The binder covers a surface of helices and loops on a bacterial MIP18 family-like domain-containing protein, where exposed nonpolar side chains and glycines lie among several acidic residues. The binder, a 65-residue miniprotein, lays two helices against this surface.

Target sequence: MSTIPTADTATATTAATESGPRPEEMVEALKDVFDPELGYNIVDLGLVYEVEINDDNALITMTLTTPGCPASDMIQGGVRQRLLDMDGIRNVDINLVWDPRWTAQAMSPEAKEYFGIRPDP

Starting binder: SAALMLLYYRLVFRRNRRRFVRDPRLLRRQRRAFARLAARLGPEHADEVRAIYRIIDEIEREANQ

The predicted pose of the binder on its target:
Amino acid sequence: MSTIPTADTATATTAATESGPRPEEMVEALKDVFDPELGYNIVDLGLVYEVEINDDNALITMTLTTPGCPASDMIQGGVRQRLLDMDGIRNVDINLVWDPRWTAQAMSPEAKEYFGIRPDP
Amino acid sequence: SAALMLLYYRLVFRRNRRRFVRDPRLLRRQRRAFARLAARLGPEHADEVRAIYRIIDEIEREANQ
């Protein structure tokens, strides 16, 4: 099983062709998308596992804090809205995954401090 | 849907008031994101859009105190 990256190391993969935004620009933009229950952006929460761009198609591999979260549709809508506002993205596919399972240890150091989460050794 | 995204922004602004008061750059980014949505909406959503802008304006006023 792949190791879950932490929020401060969300994976950005270079697209096969250079069209549209770079993956790291997409990750930065996703910091504008909030989990409305937690009140924090989804990147710093560690919810974004991988970001890919192929021509004008974005593929976002991400998770949520719990399966069946009431905010699921809102967060996914926020991701689509934010990325479709970027020049060069015309389609956004979201690959919602539950493995690896999210835990609070996936949060960035800043988010862990905000929520009072003790880092694992 | 428009209604779902309007609810999303209402919750974002209402539930994060303290953070936005303390962090004006974050508030400006979220205001811009909401404005992009609002620009795409027809007049049937005008009352809801205005209501959310009132929430944002109140947060901005508090941040300037």

Binder helix 1 runs past target M74, P36, F34 and Y40, while helix 2 faces target D32, Q81, R82 and D85. All structures and outcomes here come from computation, not from experiment. Every mutation is in the binder, and each variant is built on and compared with the reference, the best design so far.

## Variant 1: Y9L

Y9, on helix 1, hydrogen-bonds to target Q81. Y9L is a predicted loss for binding. The variant has no reliable pose, so its contacts are unknown. Leucine cannot make the hydrogen bond, which may matter in the starting design.

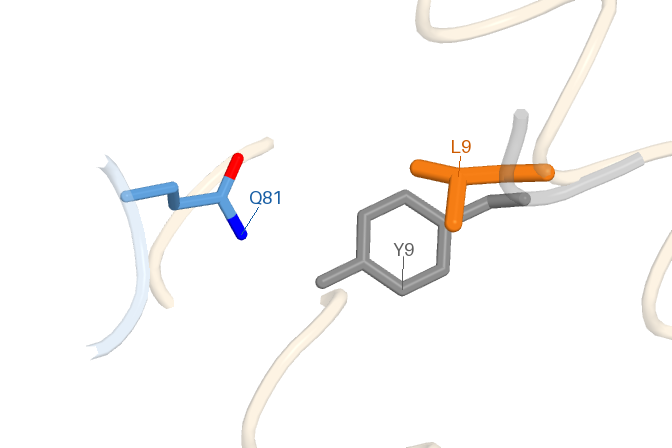
Y9L beside target Q81, overlaid on the earlier pose, with the old side chain gray, the new one orange and target residues blue. In every panel, a dashed line is a polar contact in that particular model; the discussion ignores those that don't recur across predictions.

## Variant 2: L37N

L37, on helix 2, only grazes target Q81. With L37N, the binder is predicted to bind less tightly, and it cannot be placed with confidence. So marginal a contact explains little, but asparagine favors helices less than leucine does and may unsettle the fold.

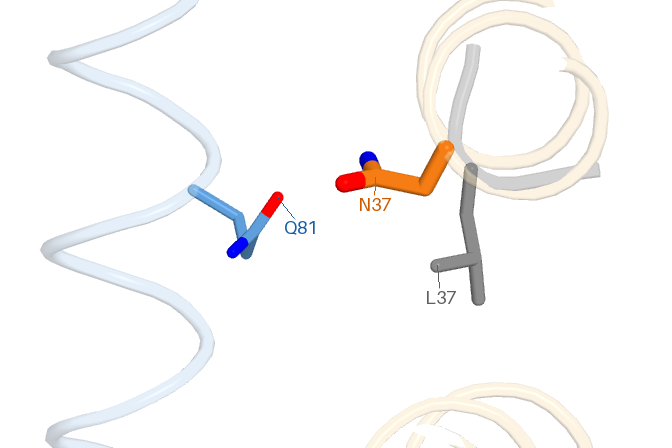
L37N with target Q81.

## Variant 3: R19F

R19, on helix 1, hydrogen-bonds to the backbone of target G39 and lies against target Y40 and Y114. R19F yields a binder predicted to grip the target far more firmly, and it becomes the reference.

F19 rests on Y40, while binder R18 takes over at G39 and Y114, hydrogen-bonding to both. Binder L26 and Q30 leave target F34. The gain plausibly comes from pairing aromatic rings while a neighbor supplies the polar contacts.

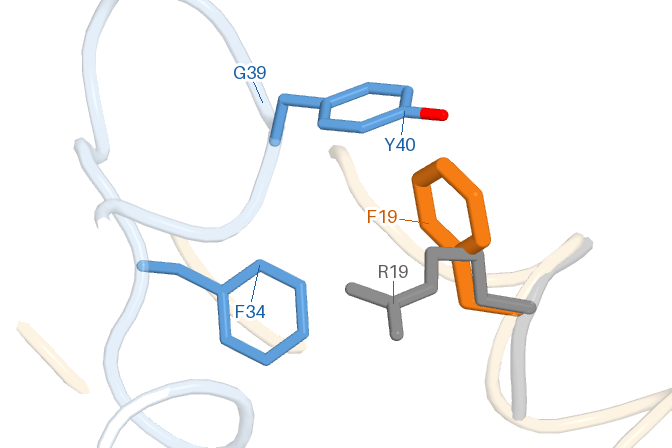
R19F with target F34, G39 and Y40, the old binder overlaid on the new pose.

## Variant 4: F19Y

F19 rests against target Y40. The predicted outcome of F19Y for target engagement is a loss. Y19 touches both F34 and Y40 of the target, but binder R18 loses G39 and Y114. The added hydroxyl finds no hydrogen-bond partner on the target and may disturb the local fit.

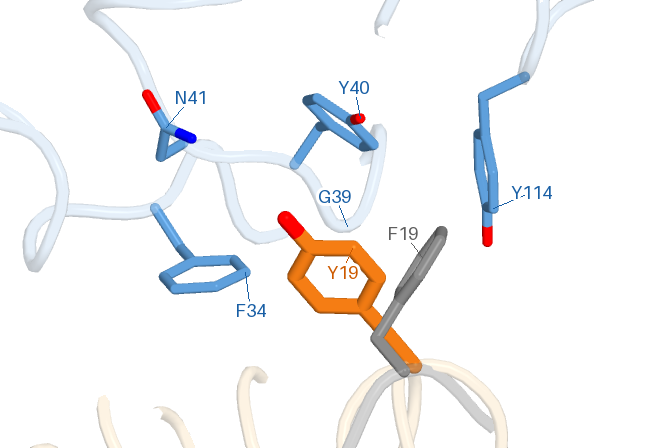
F19Y with target F34, G39, Y40, N41 and Y114, the old binder overlaid on the new pose.

## Variant 5: Y8F

Y8, on helix 1, sits against target P36, M74 and G78 and hydrogen-bonds to the backbone of target F34. In the prediction, Y8F appears highly detrimental to binding, and no dependable pose emerges. Only the hydroxyl is removed, which suggests that its hydrogen bond helps fix the ring in place.

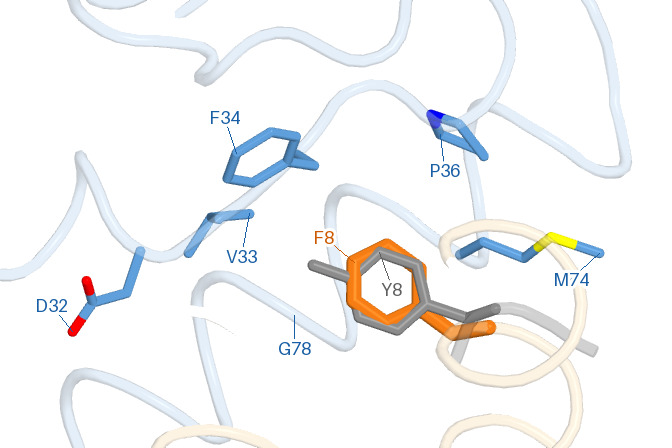
Y8F with target D32, V33, F34, P36, M74 and G78.

## Variant 6: R25E

R25, on helix 2, has no lasting contact with the target. The model estimates that R25E boosts binding, and the mutation joins R19F in the reference. E25 makes no lasting contact either, so the interface offers no explanation. An acidic residue may ease repulsion within this arginine-rich helix.

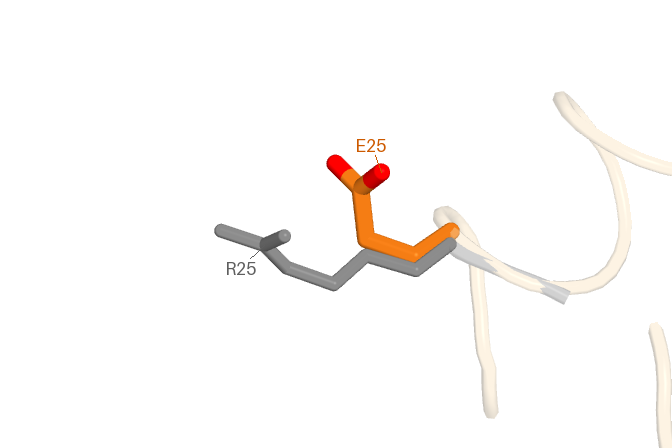
R25E, with no target residue near enough to draw.

## Variant 7: L26W

L26, on helix 2, leans on target D32. L26W is a large predicted loss for binding. W26 lies against target K31 and F34 instead, and contacts shift along helix 1: binder R15 gains a salt bridge to target E37 but loses its hydrogen bond to target P36, which binder L11 also leaves. The bulky indole probably forces a poorer overall fit.

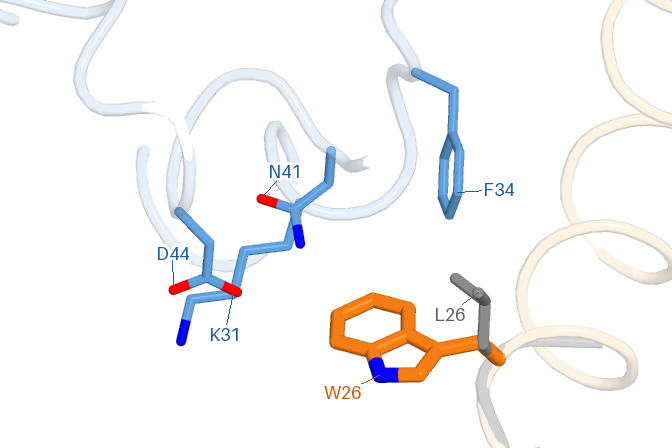
L26W with target K31, F34, N41 and D44, the old binder overlaid on the new pose.

## Variant 8: Y8K

Y8 bonds to the target F34 backbone and covers target P36, M74 and G78. With Y8K, the binder is expected to bind far less tightly, and its position is uncertain. A flexible, charged lysine is probably a poor substitute for a ring in this largely nonpolar site.

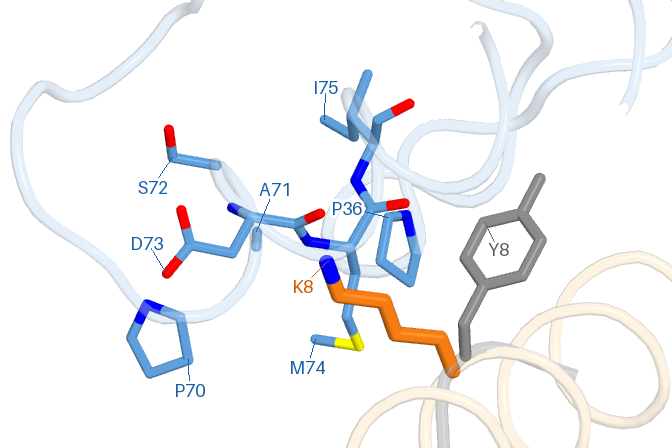
Y8K overlaid on the earlier pose, with target P36 and the stretch from P70 to I75.

## Variant 9: F19Y

In the reference carrying E25, F19 touches target F34 and Y40. F19Y yields a binder predicted to grip less firmly. Y19 keeps both contacts, while binder R18 again loses its hydrogen bond to target G39. The repeated result suggests that the hydroxyl is unwelcome here.

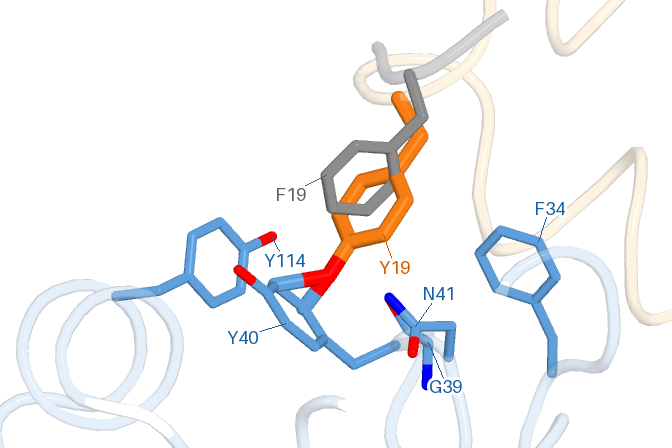
F19Y with target F34, G39, Y40, N41 and Y114.

## Variant 10: A33K

A33, on helix 2, hydrogen-bonds through its backbone to target Q81. The computed outcome of A33K is a large loss of engagement. K33 keeps that bond, adds one to the target D32 backbone and lies against target R82. Placing a long, positive side chain beside that arginine probably costs more than the new bond returns.

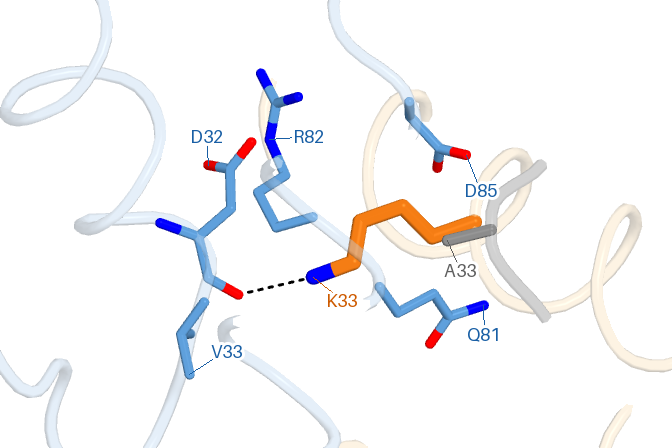
A33K with target D32, V33, Q81, R82 and D85.

## Variant 11: R18E

R18, on helix 1, hydrogen-bonds to the target G39 backbone and to target Y114, which it also lies against. R18E appears inconsequential for predicted binding and is not kept. E18 retains a hydrogen bond to Y114 but none to G39, and binder F19 now touches Y114. That packing may compensate; either way, arginine seems dispensable here.

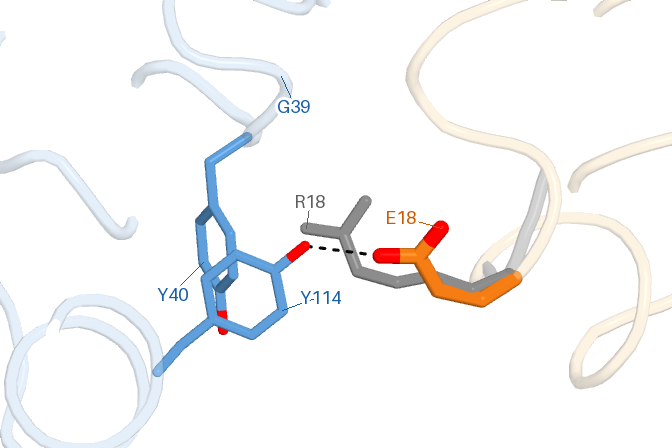
R18E with target G39, Y40 and Y114.

## Variant 12: F20Y

F20, on helix 1, sits against target F34. The model estimates that F20Y diminishes binding. Y20 only brushes F34, which binder L26 now contacts. The hydroxyl may draw the ring away from a spot better suited to plain hydrocarbon.

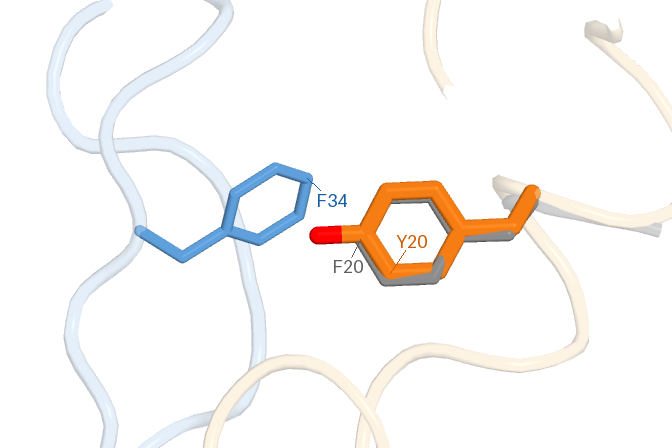
F20Y with target F34.

## Variant 13: F19R

F19 contacts target F34 and Y40, and F19R restores the starting residue. The reversal is a predicted loss for binding. R19 touches the same rings, but binder R18 loses target G39 and Y114, and R19 does not replace those contacts. The local hydrogen bonding therefore seems poorer.

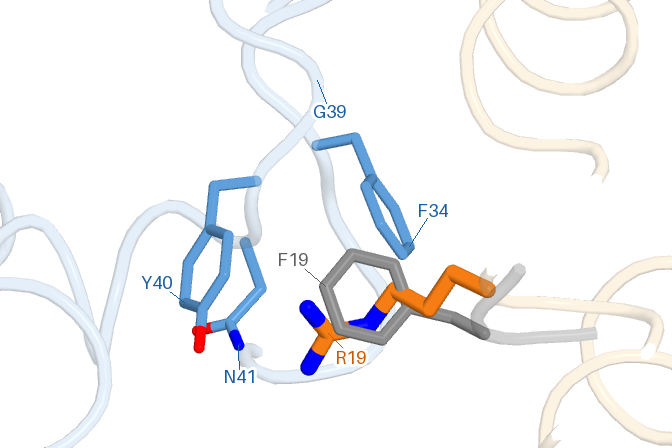
F19R with target F34, G39, Y40 and N41.

## Variant 14: A33V

A33 meets target Q81 through a backbone hydrogen bond. With A33V, the binder is predicted to bind far more tightly, and the reference now carries R19F+R25E+A33V.

V33 nestles against target Q81, R82 and D85. Binder R32 gains a salt bridge to D85, though it also nears the like-charged R82, and binder Y9 leaves Q81. Valine probably fills space against the hydrocarbon portions of these polar side chains without lysine's length or charge. Y9's hydrogen bond is evidently not needed in this setting.

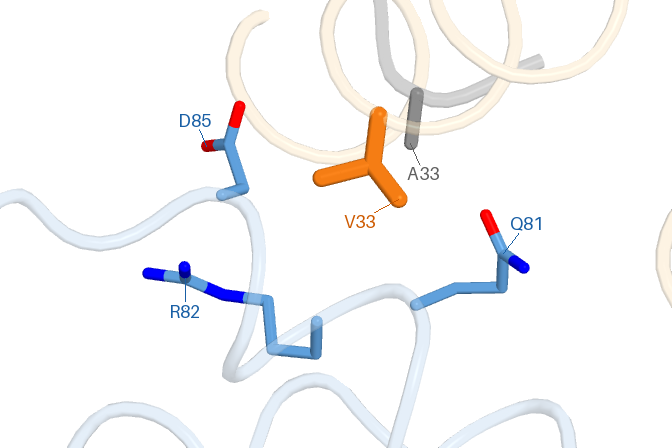
A33V with target Q81, R82 and D85.

## Variant 15: Y8W

Y8 still bonds to the target F34 backbone and contacts target P36, M74 and G78. Y8W yields a binder predicted to grip far less firmly. W8 preserves all of this and also reaches target V33, but binder L4 loses target D73 and binder L11 loses M74. The larger ring may prop helix 1 away from the surface, so the site seems to need tyrosine's size as well as a hydrogen-bond donor.

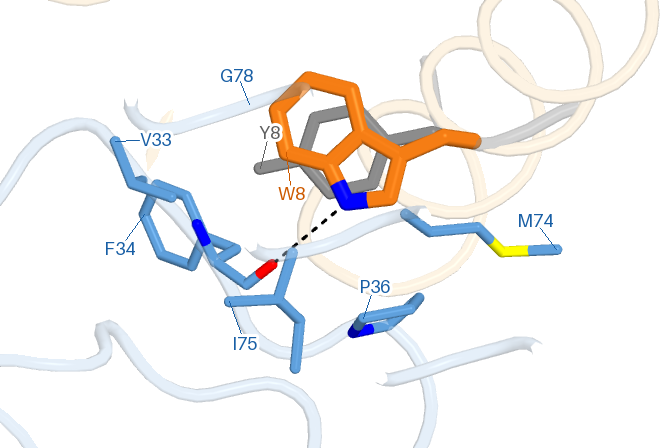
Y8W with target V33, F34, P36, M74, I75 and G78.

## Variant 16: N16L

N16, on helix 1, lies against target F34 and G39. The computed outcome of N16L is essentially no change, and the reference stands. L16 touches the same residues, while binder R18 loses its bond to G39 and binder F19 leaves F34. Leucine resembles asparagine in size, and shape may count for more than polarity here.

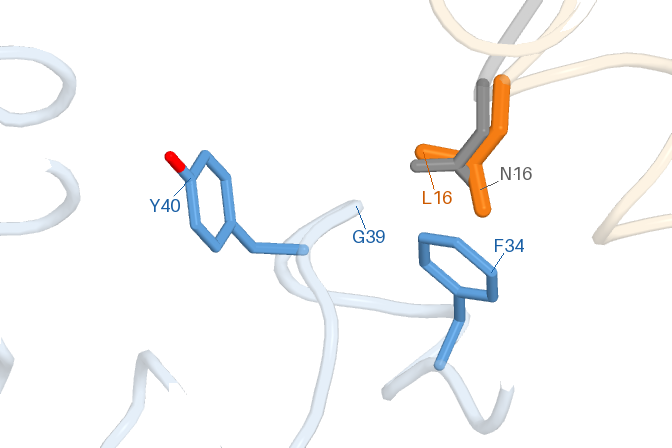
N16L with target F34, G39 and Y40.

## Variant 17: F19R

In the reference carrying V33, F19 rests on target F34 and Y40. Here F19R appears inconsequential for predicted binding, and F19 stays. Binder R18 again loses target G39 and Y114, but this time R19 hydrogen-bonds to the G39 backbone itself. That may offset the loss, although the starting R19 made the same bond and was far outdone by phenylalanine. The advantage of F19 seems to depend on the rest of the binder.

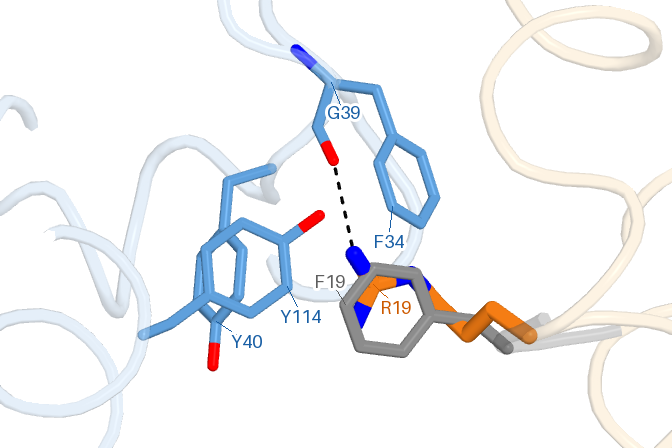
F19R with target F34, G39, Y40 and Y114.

## Variant 18: M5Y

M5, on helix 1, lies over target G77. The model estimates that M5Y diminishes binding. Y5 keeps G77 and adds target Q81, so lost contacts do not explain the result. A rigid ring may follow this surface less well than flexible methionine.

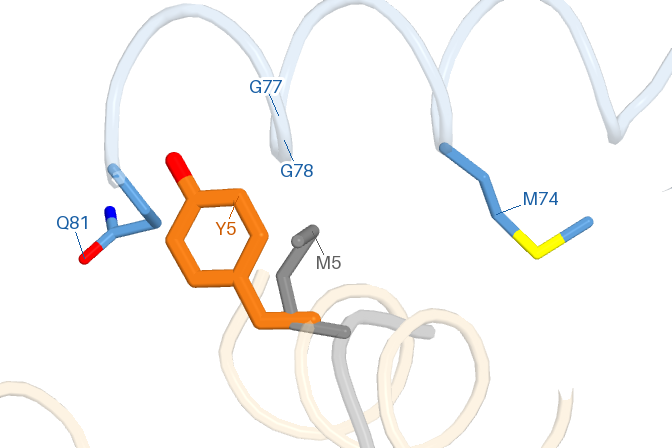
M5Y with target M74, G77, G78 and Q81.

## What the target asks of a binder

The best design is R19F+R25E+A33V, with a confidently modelled interface and predicted binding far better than that of the start.

Final binder: SAALMLLYYRLVFRRNRRFFVRDPELLRRQRRVFARLAARLGPEHADEVRAIYRIIDEIEREANQ

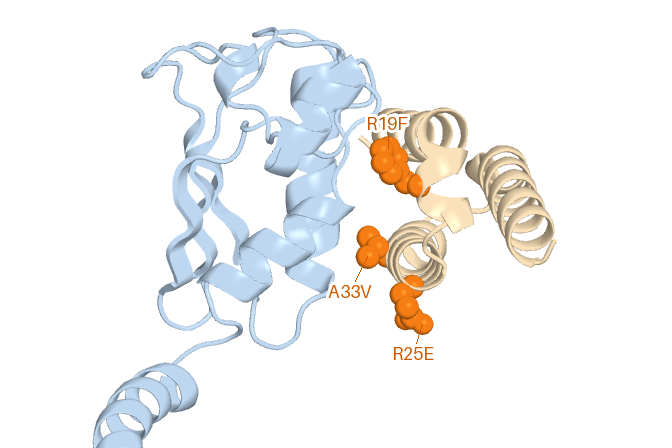
The final complex, with the target pale blue, the binder pale orange and the side chains that differ from the start as orange spheres.

On binder helix 1, the predictions favor tyrosine at position 8, bonded to the target F34 backbone; phenylalanine, lysine and tryptophan all fare far worse. Around it, binder L4, L7 and L11 cover target M74, and methionine is preferred to tyrosine over target G77. Binder V12, N16, F19 and F20 surround target F34. Phenylalanine beats tyrosine at both 19 and 20, although arginine matches it at 19 once V33 is present. Position 16 tolerates leucine, and position 18 glutamate.

On binder helix 2, the predictions favor compact, nonpolar valine at 33, against target Q81, R82 and D85. Nearby, binder R29 pairs with target D32, and binder R32 and R36 with D85, though these arginines are not tested by mutation. Away from the interface, glutamate is preferred to arginine at 25.

The predictions argue against lysine at 33, tryptophan at 26 and, at least in the starting design, Y9L and L37N. Across this surface they favor side chains that fit without displacing their neighbors over larger ones that merely reach more of the target.